Engineer: The target is the bacterial toxin Doc: MTEPRRLTSEEVRVAHERQLVRFGGPPGLRDENALESALARPVNRWRYEEADLASLAAAYAFGLARNHAFVDGNKRIAFVAMMLFLRLNGARFAPDQAQATAIILGLAAGEIDEAGLTRWIRDNWPA

The starting antibody Fv, numbered sequentially along each chain, is: VH: EVQLVQSGAEVKKPGASVKVSCKASGYTFTNLVAHWVRQAPGQGLEWIGYINTKNGKTTYRRKFQGRVTMTADTSTSTVYMELSSLRSEDTAVYYCAREGDNTWFPYIEYWGQGTLVTVSS VL: DVQVTQSPSSLSASVGDRVTITCRSSQSNYRLRLLSSLSWYLHKPGKAPQLLIYEEFIRASGVPDRFSGSGSGTDFTLTISSLQPEDFATYYCQQMDLYSATFGQGTKVEIK

Structure prediction before any mutation:
Amino acid sequence: MTEPRRLTSEEVRVAHERQLVRFGGPPGLRDENALESALARPVNRWRYEEADLASLAAAYAFGLARNHAFVDGNKRIAFVAMMLFLRLNGARFAPDQAQATAIILGLAAGEIDEAGLTRWIRDNWPA
Amino acid sequence: EVQLVQSGAEVKKPGASVKVSCKASGYTFTNLVAHWVRQAPGQGLEWIGYINTKNGKTTYRRKFQGRVTMTADTSTSTVYMELSSLRSEDTAVYYCAREGDNTWFPYIEYWGQGTLVTVSS
Amino acid sequence: DVQVTQSPSSLSASVGDRVTITCRSSQSNYRLRLLSSLSWYLHKPGKAPQLLIYEEFIRASGVPDRFSGSGSGTDFTLTISSLQPEDFATYYCQQMDLYSATFGQGTKVEIK
Repeated sequence: MTEPRRLTSEEVRVAHERQLVRFGGPPGLRDENALESALARPVNRWRYEEADLASLAAAYAFGLARNHAFVDGNKRIAFVAMMLFLRLNGARFAPDQAQATAIILGLAAGEIDEAGLTRWIRDNWPA
Repeated sequence: EVQLVQSGAEVKKPGASVKVSCKASGYTFTNLVAHWVRQAPGQGLEWIGYINTKNGKTTYRRKFQGRVTMTADTSTSTVYMELSSLRSEDTAVYYCAREGDNTWFPYIEYWGQGTLVTVSS
Repeated sequence: DVQVTQSPSSLSASVGDRVTITCRSSQSNYRLRLLSSLSWYLHKPGKAPQLLIYEEFIRASGVPDRFSGSGSGTDFTLTISSLQPEDFATYYCQQMDLYSATFGQGTKVEIK
């Protein structure tokens, strides 16, 4: 597999701001290193592990949800970044909206791990 | 169940102002962004701007900057759009609209019934 | 501001026809496009617009599967696989980002 196109810190920050426009909440990046660490997770997976688009997308979501880089909106940006990565790399991923909401909540609560998220993405991969 | 009910039709003279109201029900008013869109006779849809109903922040299309003011009253779950210095080309049906919920990218999902504003000399 | 151009401006079709409407965005910067979303709306006189497709290809709730969206980059397509009597209307695409929304000029689909 050719190296997938990466999300940049700026793209994630702008996407986060869009979520705040819609849902409200205090702005701000609480921990720049936490953001950089989250964005490094899928890059390191690509470099040192077997990876597909689903596993890399899950790495974005898991890292952002776990690292809490922003003052608010961390669970939403985690899912949005996953969707954005898939979109950037040409995947027409369109999960059921109720399931997606449950996945975001489960990810935030620590009930869904990265492997489980990867499985959910693969199970809902476009035909 | 989501409803956006707008105020009635208005007839105005050039140079006047109009204020259109949009009362929301069936959802938590402060959770979602409200948009205003218009359609002049024989023309397409034209976006005017939006307001974040929680904090009152607005973004207006450049062509309307300086003439449009959007406000929200959380106690009545109502958004308002005021357009000043009216001209004949402002004659249009004005729609309020709400973004879809549980979305990661913005789109307009629910629309009010529209308010005809006629500007004639 | 981003400009969005629809083609054609109008078309005549019969029930059962396959109809294709295109939408082109003037935003050439792919990273800025990544942060935007393209939607399709149906609009009939005297009624409020109705959402058909959001995020380029996702059907809104209750929208029949004869409607599909596709495309990427600057070029997007709405397809109606088998036109029904209720589908004669004007269709609009809309590109929206954090700071703006732009509608295409519309495509009127008329009975042949």

Analyst: All structures and binding outcomes here are computed predictions, not assay measurements.

Engineer: Which binds more tightly, the start or a variant with heavy-chain L32Y and light-chain Y30R?

Analyst: Neither; they are predicted to be equivalent, so the start remains the working design. Either residue at heavy-chain 32 only grazes Doc's R22. Light-chain R30 still lies against Doc's R5 and L88, but trades a hydrogen bond to R5 for a nearby like charge. That, and a few contacts lost elsewhere, seem tolerated.

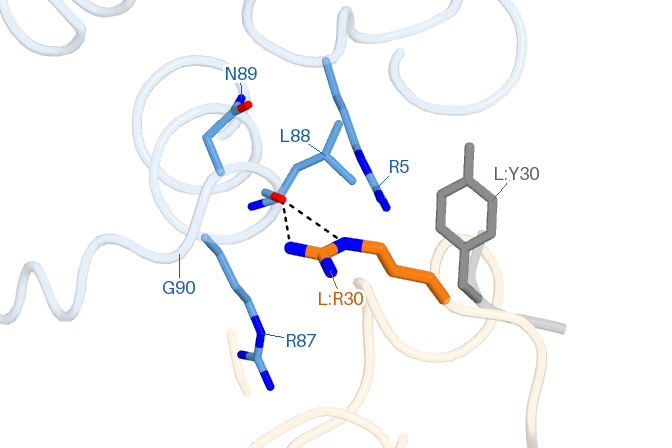
Light-chain Y30R near Doc's R5 and L88, with the old side chain gray, the new one orange and target residues blue. Each close-up shows one of several predicted models, with close polar atoms joined by dashes; the description keeps to bonds found in a majority of the models.

Engineer: What's the verdict on light-chain M96Q?

Analyst: No real change in predicted binding, so it isn't kept. Methionine and glutamine both just brush Doc's R18, suggesting that this CDR-L3 side chain contributes little directly.

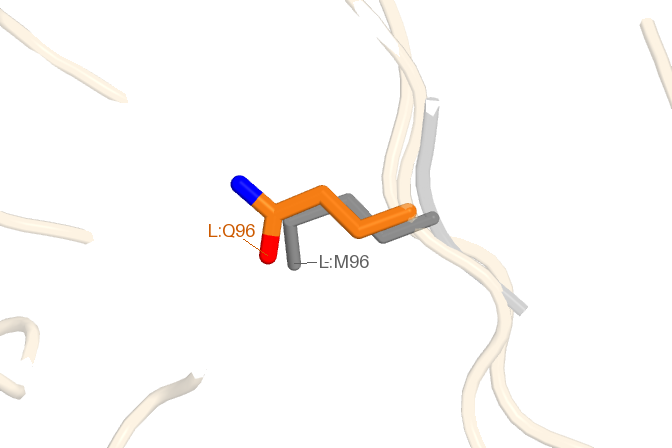
Light-chain M96Q, with no Doc residue close enough to draw.

Engineer: Would heavy-chain T103D with light-chain Y54T and L98R raise or lower binding?

Analyst: The prediction is much lower binding. Originally, heavy-chain T103 hydrogen-bonds through its backbone to Doc's R22, light-chain framework Y54 skims Q97, and light-chain L98 rests on E17, R18 and V21. The variant cannot be placed reliably on Doc, so its contacts can't explain the loss.

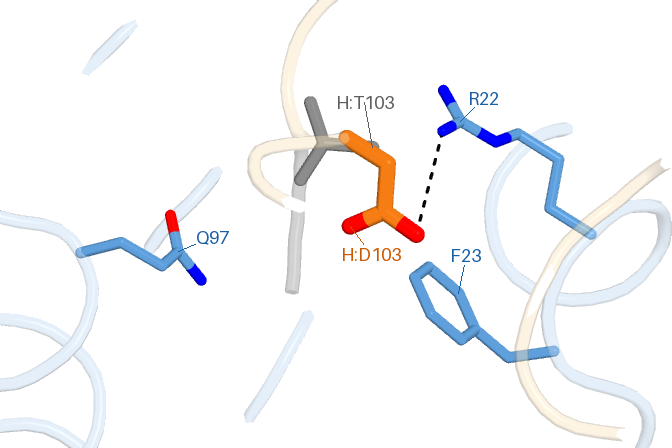
Heavy-chain T103D with Doc's R22, F23 and Q97.

Engineer: Should heavy-chain D101H with T103Y be avoided?

Analyst: No, the pair improves predicted binding and enters the working design. In CDR-H3, residue 101 barely reaches Doc's Q97 either way. Tyrosine 103 switches the backbone hydrogen bond from Doc's R22 to Q19 and spreads across F23, R76, T101 and I104. Heavy-chain N102 and Y107 gain hydrogen bonds, while W104 loses one. A ring covering that partly nonpolar patch plausibly helps, though neither mutation is tested alone.

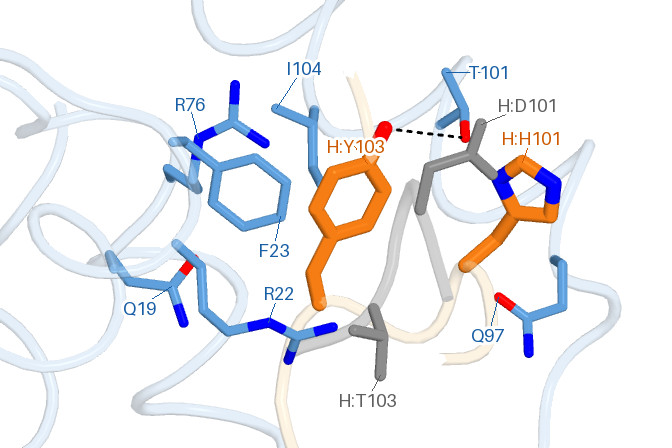
Heavy-chain T103Y and D101H with Doc's Q19, F23, R76, Q97, T101 and I104.

Engineer: How does heavy-chain W104F alter recognition of Doc?

Analyst: Predicted recognition is unchanged, and tryptophan stays. It contacts Doc's F79, V80, M83, P95 and A100, whereas phenylalanine keeps only F79 and M83. A smaller aromatic ring apparently suffices on this hydrophobic surface.

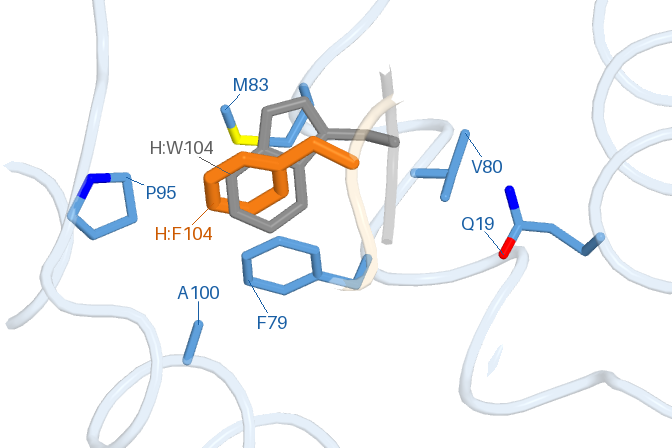
Heavy-chain W104F among Doc's F79, V80, M83, P95 and A100.

Engineer: Is light-chain S36I a gain or a loss?

Analyst: A wash in the predictions, so serine remains. This CDR-L1 residue hydrogen-bonds to Doc's R87 through its backbone, which isoleucine also does. That probably explains the indifference.

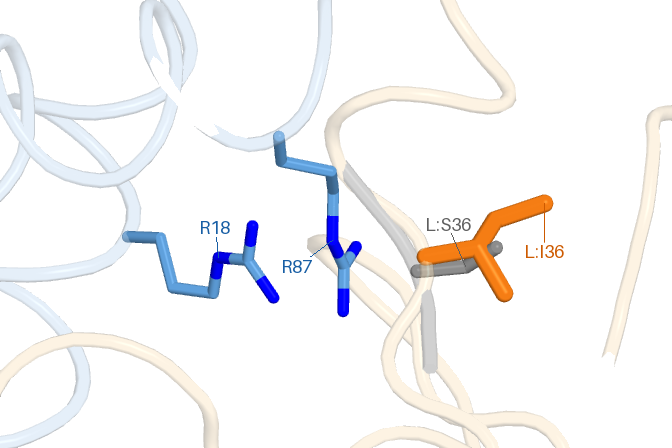
Light-chain S36I with Doc's R18 and R87.

Engineer: Compare heavy-chain Y107A plus light-chain R31E with the working design. Which binds more tightly?

Analyst: The working design is predicted to. Heavy-chain A107 cannot make tyrosine's hydrogen bond to Doc's Q97. Light-chain R31 forms a salt bridge with Doc's E11, bonds to the R6 backbone and touches L88; glutamate keeps none of this and may be repelled by E11. The pose also shifts, shedding other heavy-chain contacts. Either mutation could be responsible.

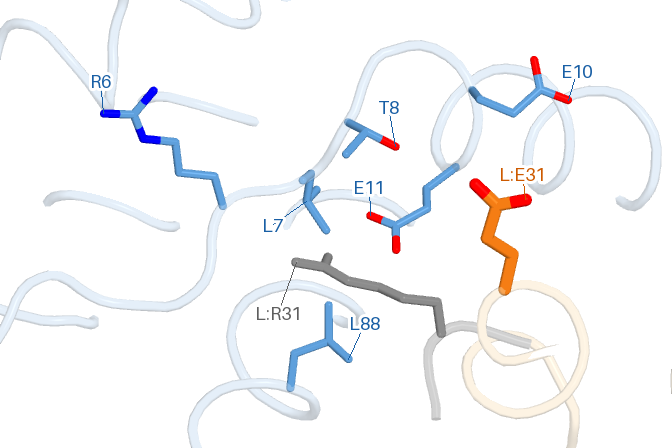
Light-chain R31E near Doc's R6, E10, E11 and L88.

Engineer: What's the binding verdict on heavy-chain V33I?

Analyst: Very favorable: predicted binding is far stronger, and this becomes the working design. Valine in CDR-H1 touches Doc's R22, while isoleucine reaches V21 too. The extra carbon probably fills space against that helix. CDR-H3 adjusts as well: heavy-chain W104 gains a backbone hydrogen bond to Doc's R18, while heavy-chain G100 and N102 lose theirs to R22.

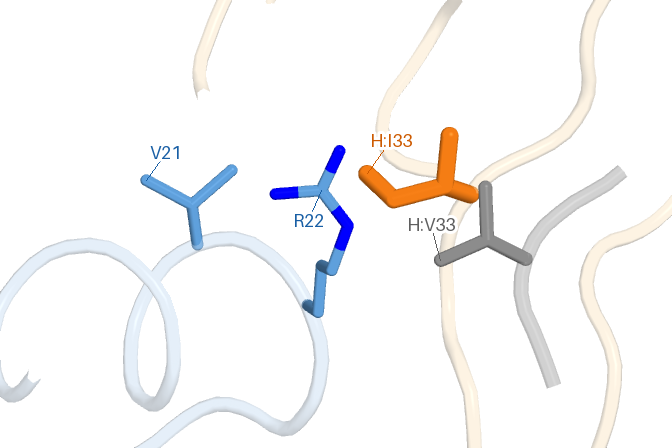
Heavy-chain V33I beside Doc's V21 and R22.

Engineer: Would heavy-chain W104K be expected to raise or lower binding?

Analyst: It is expected to lower it. Lysine still reaches Doc's F79 and M83, but loses P95, A100 and the backbone hydrogen bond to R18. Phenylalanine is tolerated with similarly reduced contacts, so the likelier problem is a charge replacing a ring in hydrophobic surroundings.

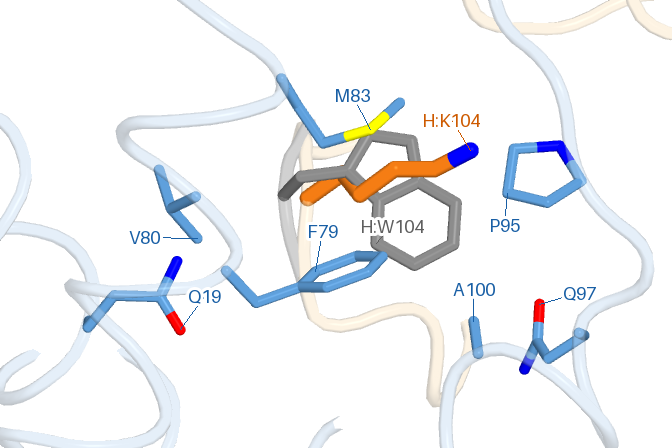
Heavy-chain W104K among Doc's F79, M83, P95 and A100.

Engineer: Should heavy-chain A34M be avoided?

Analyst: Yes, predicted binding drops sharply. Neither residue has a steady contact with Doc, so direct contacts don't explain it. The CDR-H3 hydrogen-bond changes that accompany heavy-chain V33I are reversed, hinting that extra bulk in CDR-H1 disturbs how the loops sit.

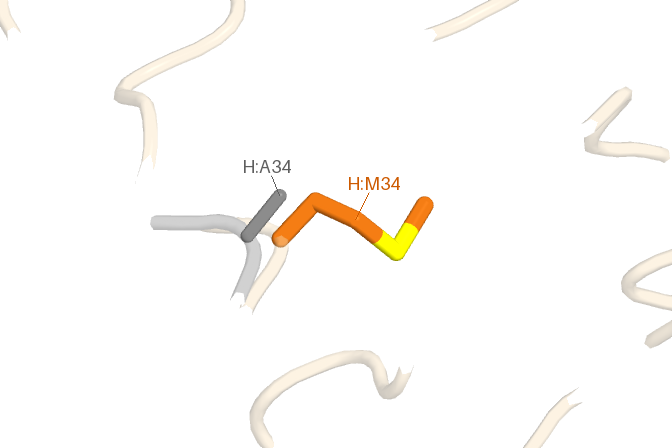
Heavy-chain A34M, with no Doc residue within drawing range.

Engineer: How do heavy-chain L32Y and F105L together alter recognition?

Analyst: Predicted recognition worsens greatly. In the working design, heavy-chain L32 lies against Doc's R22 and F23 and shares a backbone hydrogen bond with R22; tyrosine loses all of that. Heavy-chain F105 covers Doc's L84 and R87, while leucine scarcely reaches R87. Heavy-chain N52, Y103 and W104 also lose contacts around Doc's R18 to F23, suggesting a wider loosening.

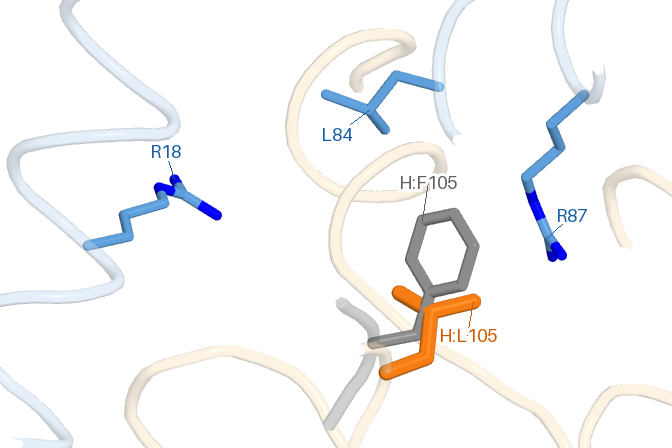
Heavy-chain F105L with Doc's R18, L84 and R87.

Engineer: Is heavy-chain W104F with light-chain Y30P a gain or a loss?

Analyst: Seemingly neither, by prediction, so the working design stands. Phenylalanine gives up Doc's P95 and the backbone bond to R18, but holds F79, M83 and A100 and adds I104. Proline loses tyrosine's contacts with Doc's R5 and L88, and light-chain Y99 loses a hydrogen bond to Doc's E17. Light-chain position 30 again looks permissive.

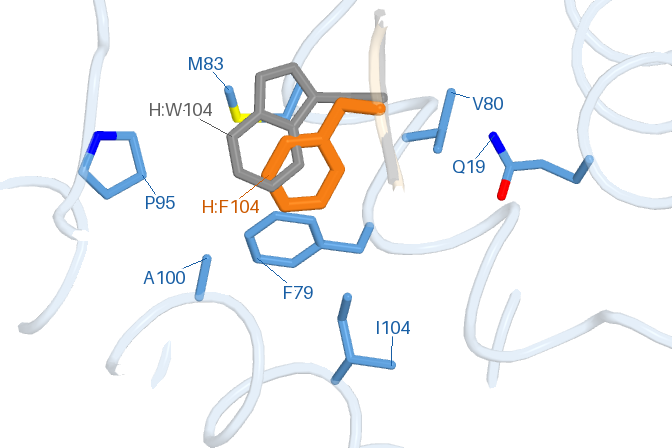
Heavy-chain W104F with Doc's F79, M83, P95, A100 and I104.

Engineer: Which binds more tightly, the working design or a variant with heavy-chain L32Y and F105L plus light-chain L98A?

Analyst: The variant is predicted to, and it becomes the working design. The pose shifts. Heavy-chain Y32 leaves Doc's R22 and F23 to hydrogen-bond with Q97, and heavy-chain L105 contacts R87 but not L84. Light-chain residue 98, in CDR-L3, moves from Doc's E17 and R18 to R18 and R22. The heavy-chain pair fares far worse without L98A, so alanine makes the difference in this combination, perhaps by leaving room for the new pose. Its effect alone is untested.

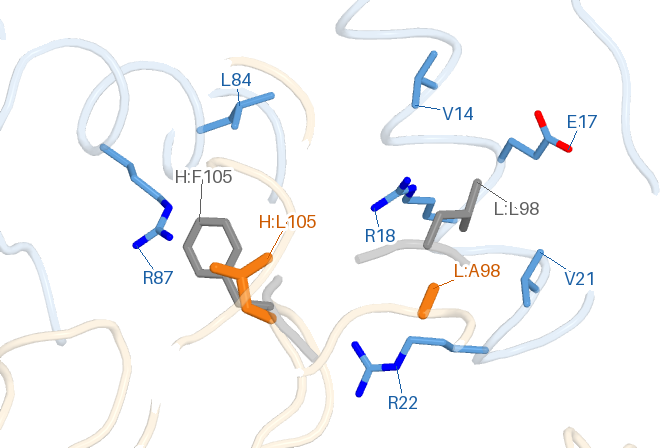
Light-chain L98A and heavy-chain F105L with Doc's E17, R18, R22, L84 and R87.

Engineer: Would heavy-chain Y103W with W104R raise or lower binding?

Analyst: Lower it substantially, the predictions say. Tryptophan 103 keeps tyrosine's contacts with Doc's F79, Q97, A100 and I104 and adds M83. Arginine 104 abandons Doc's V80, M83, L84 and R87 and the backbone bond to R22, bonding instead to the F93 backbone. Given the lysine result, charge at 104 is the likelier cause, though it isn't isolated here.

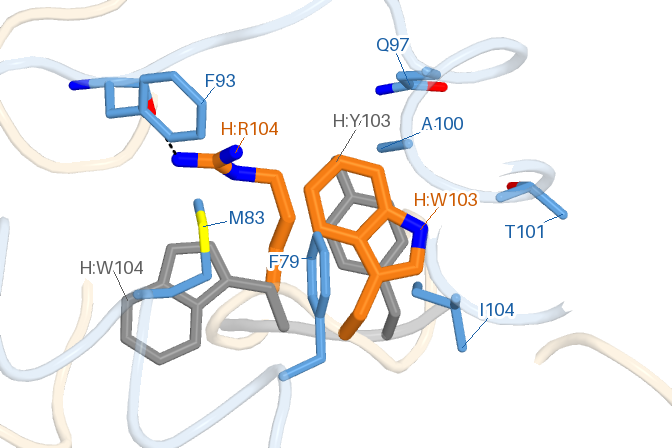
Heavy-chain Y103W and W104R with Doc's F79, M83, F93, Q97, A100 and I104.

Engineer: Should heavy-chain Y32L with Y103F be avoided?

Analyst: Not necessarily; it is predicted to be neutral, though it isn't carried forward. Leucine loses the contact with Doc's Q97, and phenylalanine settles on T101 and I104, leaving F79, Q97 and A100. New hydrogen bonds may compensate: heavy-chain Y107 and light-chain Y54 reach Doc's Q97, and heavy-chain H101 reaches Doc's T101.

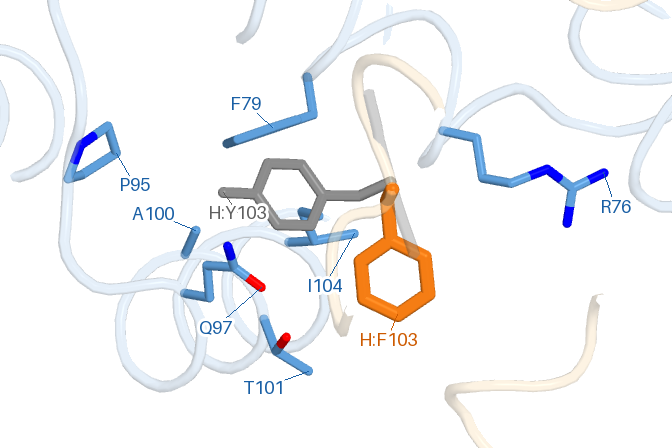
Heavy-chain Y103F with Doc's F79, Q97, A100, T101 and I104.

Engineer: How does heavy-chain I33E with light-chain L35G alter recognition?

Analyst: Modelled recognition becomes far worse. Glutamate exchanges isoleucine's packing against Doc's R22 and F23 for a salt bridge with R22. Light-chain L35 spans Doc's V14, A15, R18 and L84, whereas glycine hardly meets R18 and may loosen CDR-L1. The new charge pair apparently cannot repay the packing lost at the two positions.

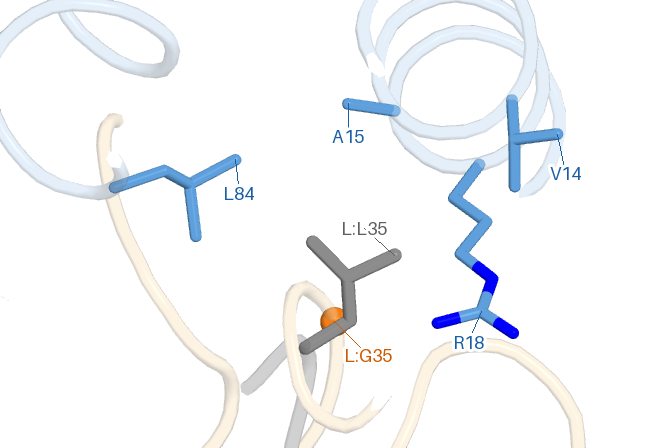
Light-chain L35G with Doc's V14, A15, R18 and L84.

Engineer: Is heavy-chain Y50F with light-chain L34N a gain or a loss?

Analyst: A large predicted loss. Heavy-chain Y50, in CDR-H2, only skims Doc's V21 and R22, and phenylalanine makes no lasting contact. Light-chain L34 nestles against Doc's R87 and L88, with a backbone hydrogen bond to R87; polar asparagine loses both partners. Other contacts around R87 rearrange. Losing leucine looks costlier, but the mutations aren't separated.

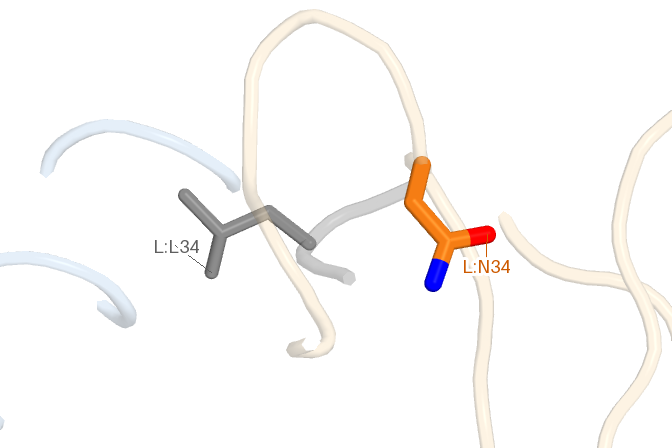
Light-chain L34N, with the old binder laid onto the new pose and no Doc residue close enough to draw.

Engineer: Which design is best overall?

Analyst: The one with heavy-chain L32Y, V33I, D101H, T103Y and F105L and light-chain L98A. It is predicted to bind far better than the start, with a confidently modelled interface: VH: EVQLVQSGAEVKKPGASVKVSCKASGYTFTNYIAHWVRQAPGQGLEWIGYINTKNGKTTYRRKFQGRVTMTADTSTSTVYMELSSLRSEDTAVYYCAREGHNYWLPYIEYWGQGTLVTVSS VL: DVQVTQSPSSLSASVGDRVTITCRSSQSNYRLRLLSSLSWYLHKPGKAPQLLIYEEFIRASGVPDRFSGSGSGTDFTLTISSLQPEDFATYYCQQMDAYSATFGQGTKVEIK

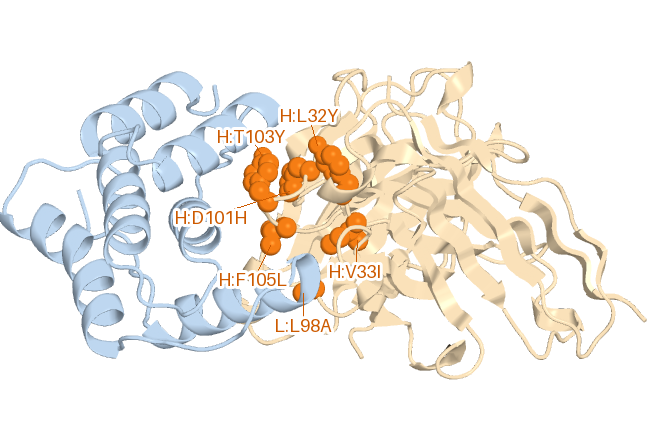
The whole final complex, with Doc pale blue, the binder pale orange and side chains that differ from the start as orange spheres.

Engineer: What does Doc want from a binder?

Analyst: The predictions favor nonpolar packing against its helices. Isoleucine at heavy-chain 33, beside Doc's R22, has the clearest individual support. Aromatic rings suit heavy-chain 103, near Doc's I104, and heavy-chain 104, near M83. Leucines at light-chain 34 and 35 appear worth keeping, judging from paired mutations. Around this packing, the modelled salt bridges join heavy-chain E99 to Doc's R22, and light-chain R31, E56 and D97 to Doc's E11, R87 and R18, respectively.

Heavy-chain Y32 and L105 are favored as a pair only alongside the small alanine at light-chain 98, while light-chain 30, 36 and 96 tolerate the replacements tried. The predictions argue against positive charge at heavy-chain 104, added bulk at heavy-chain 34, and combinations that reverse the charge at light-chain 31 or strip away the leucines at light-chain 34 and 35.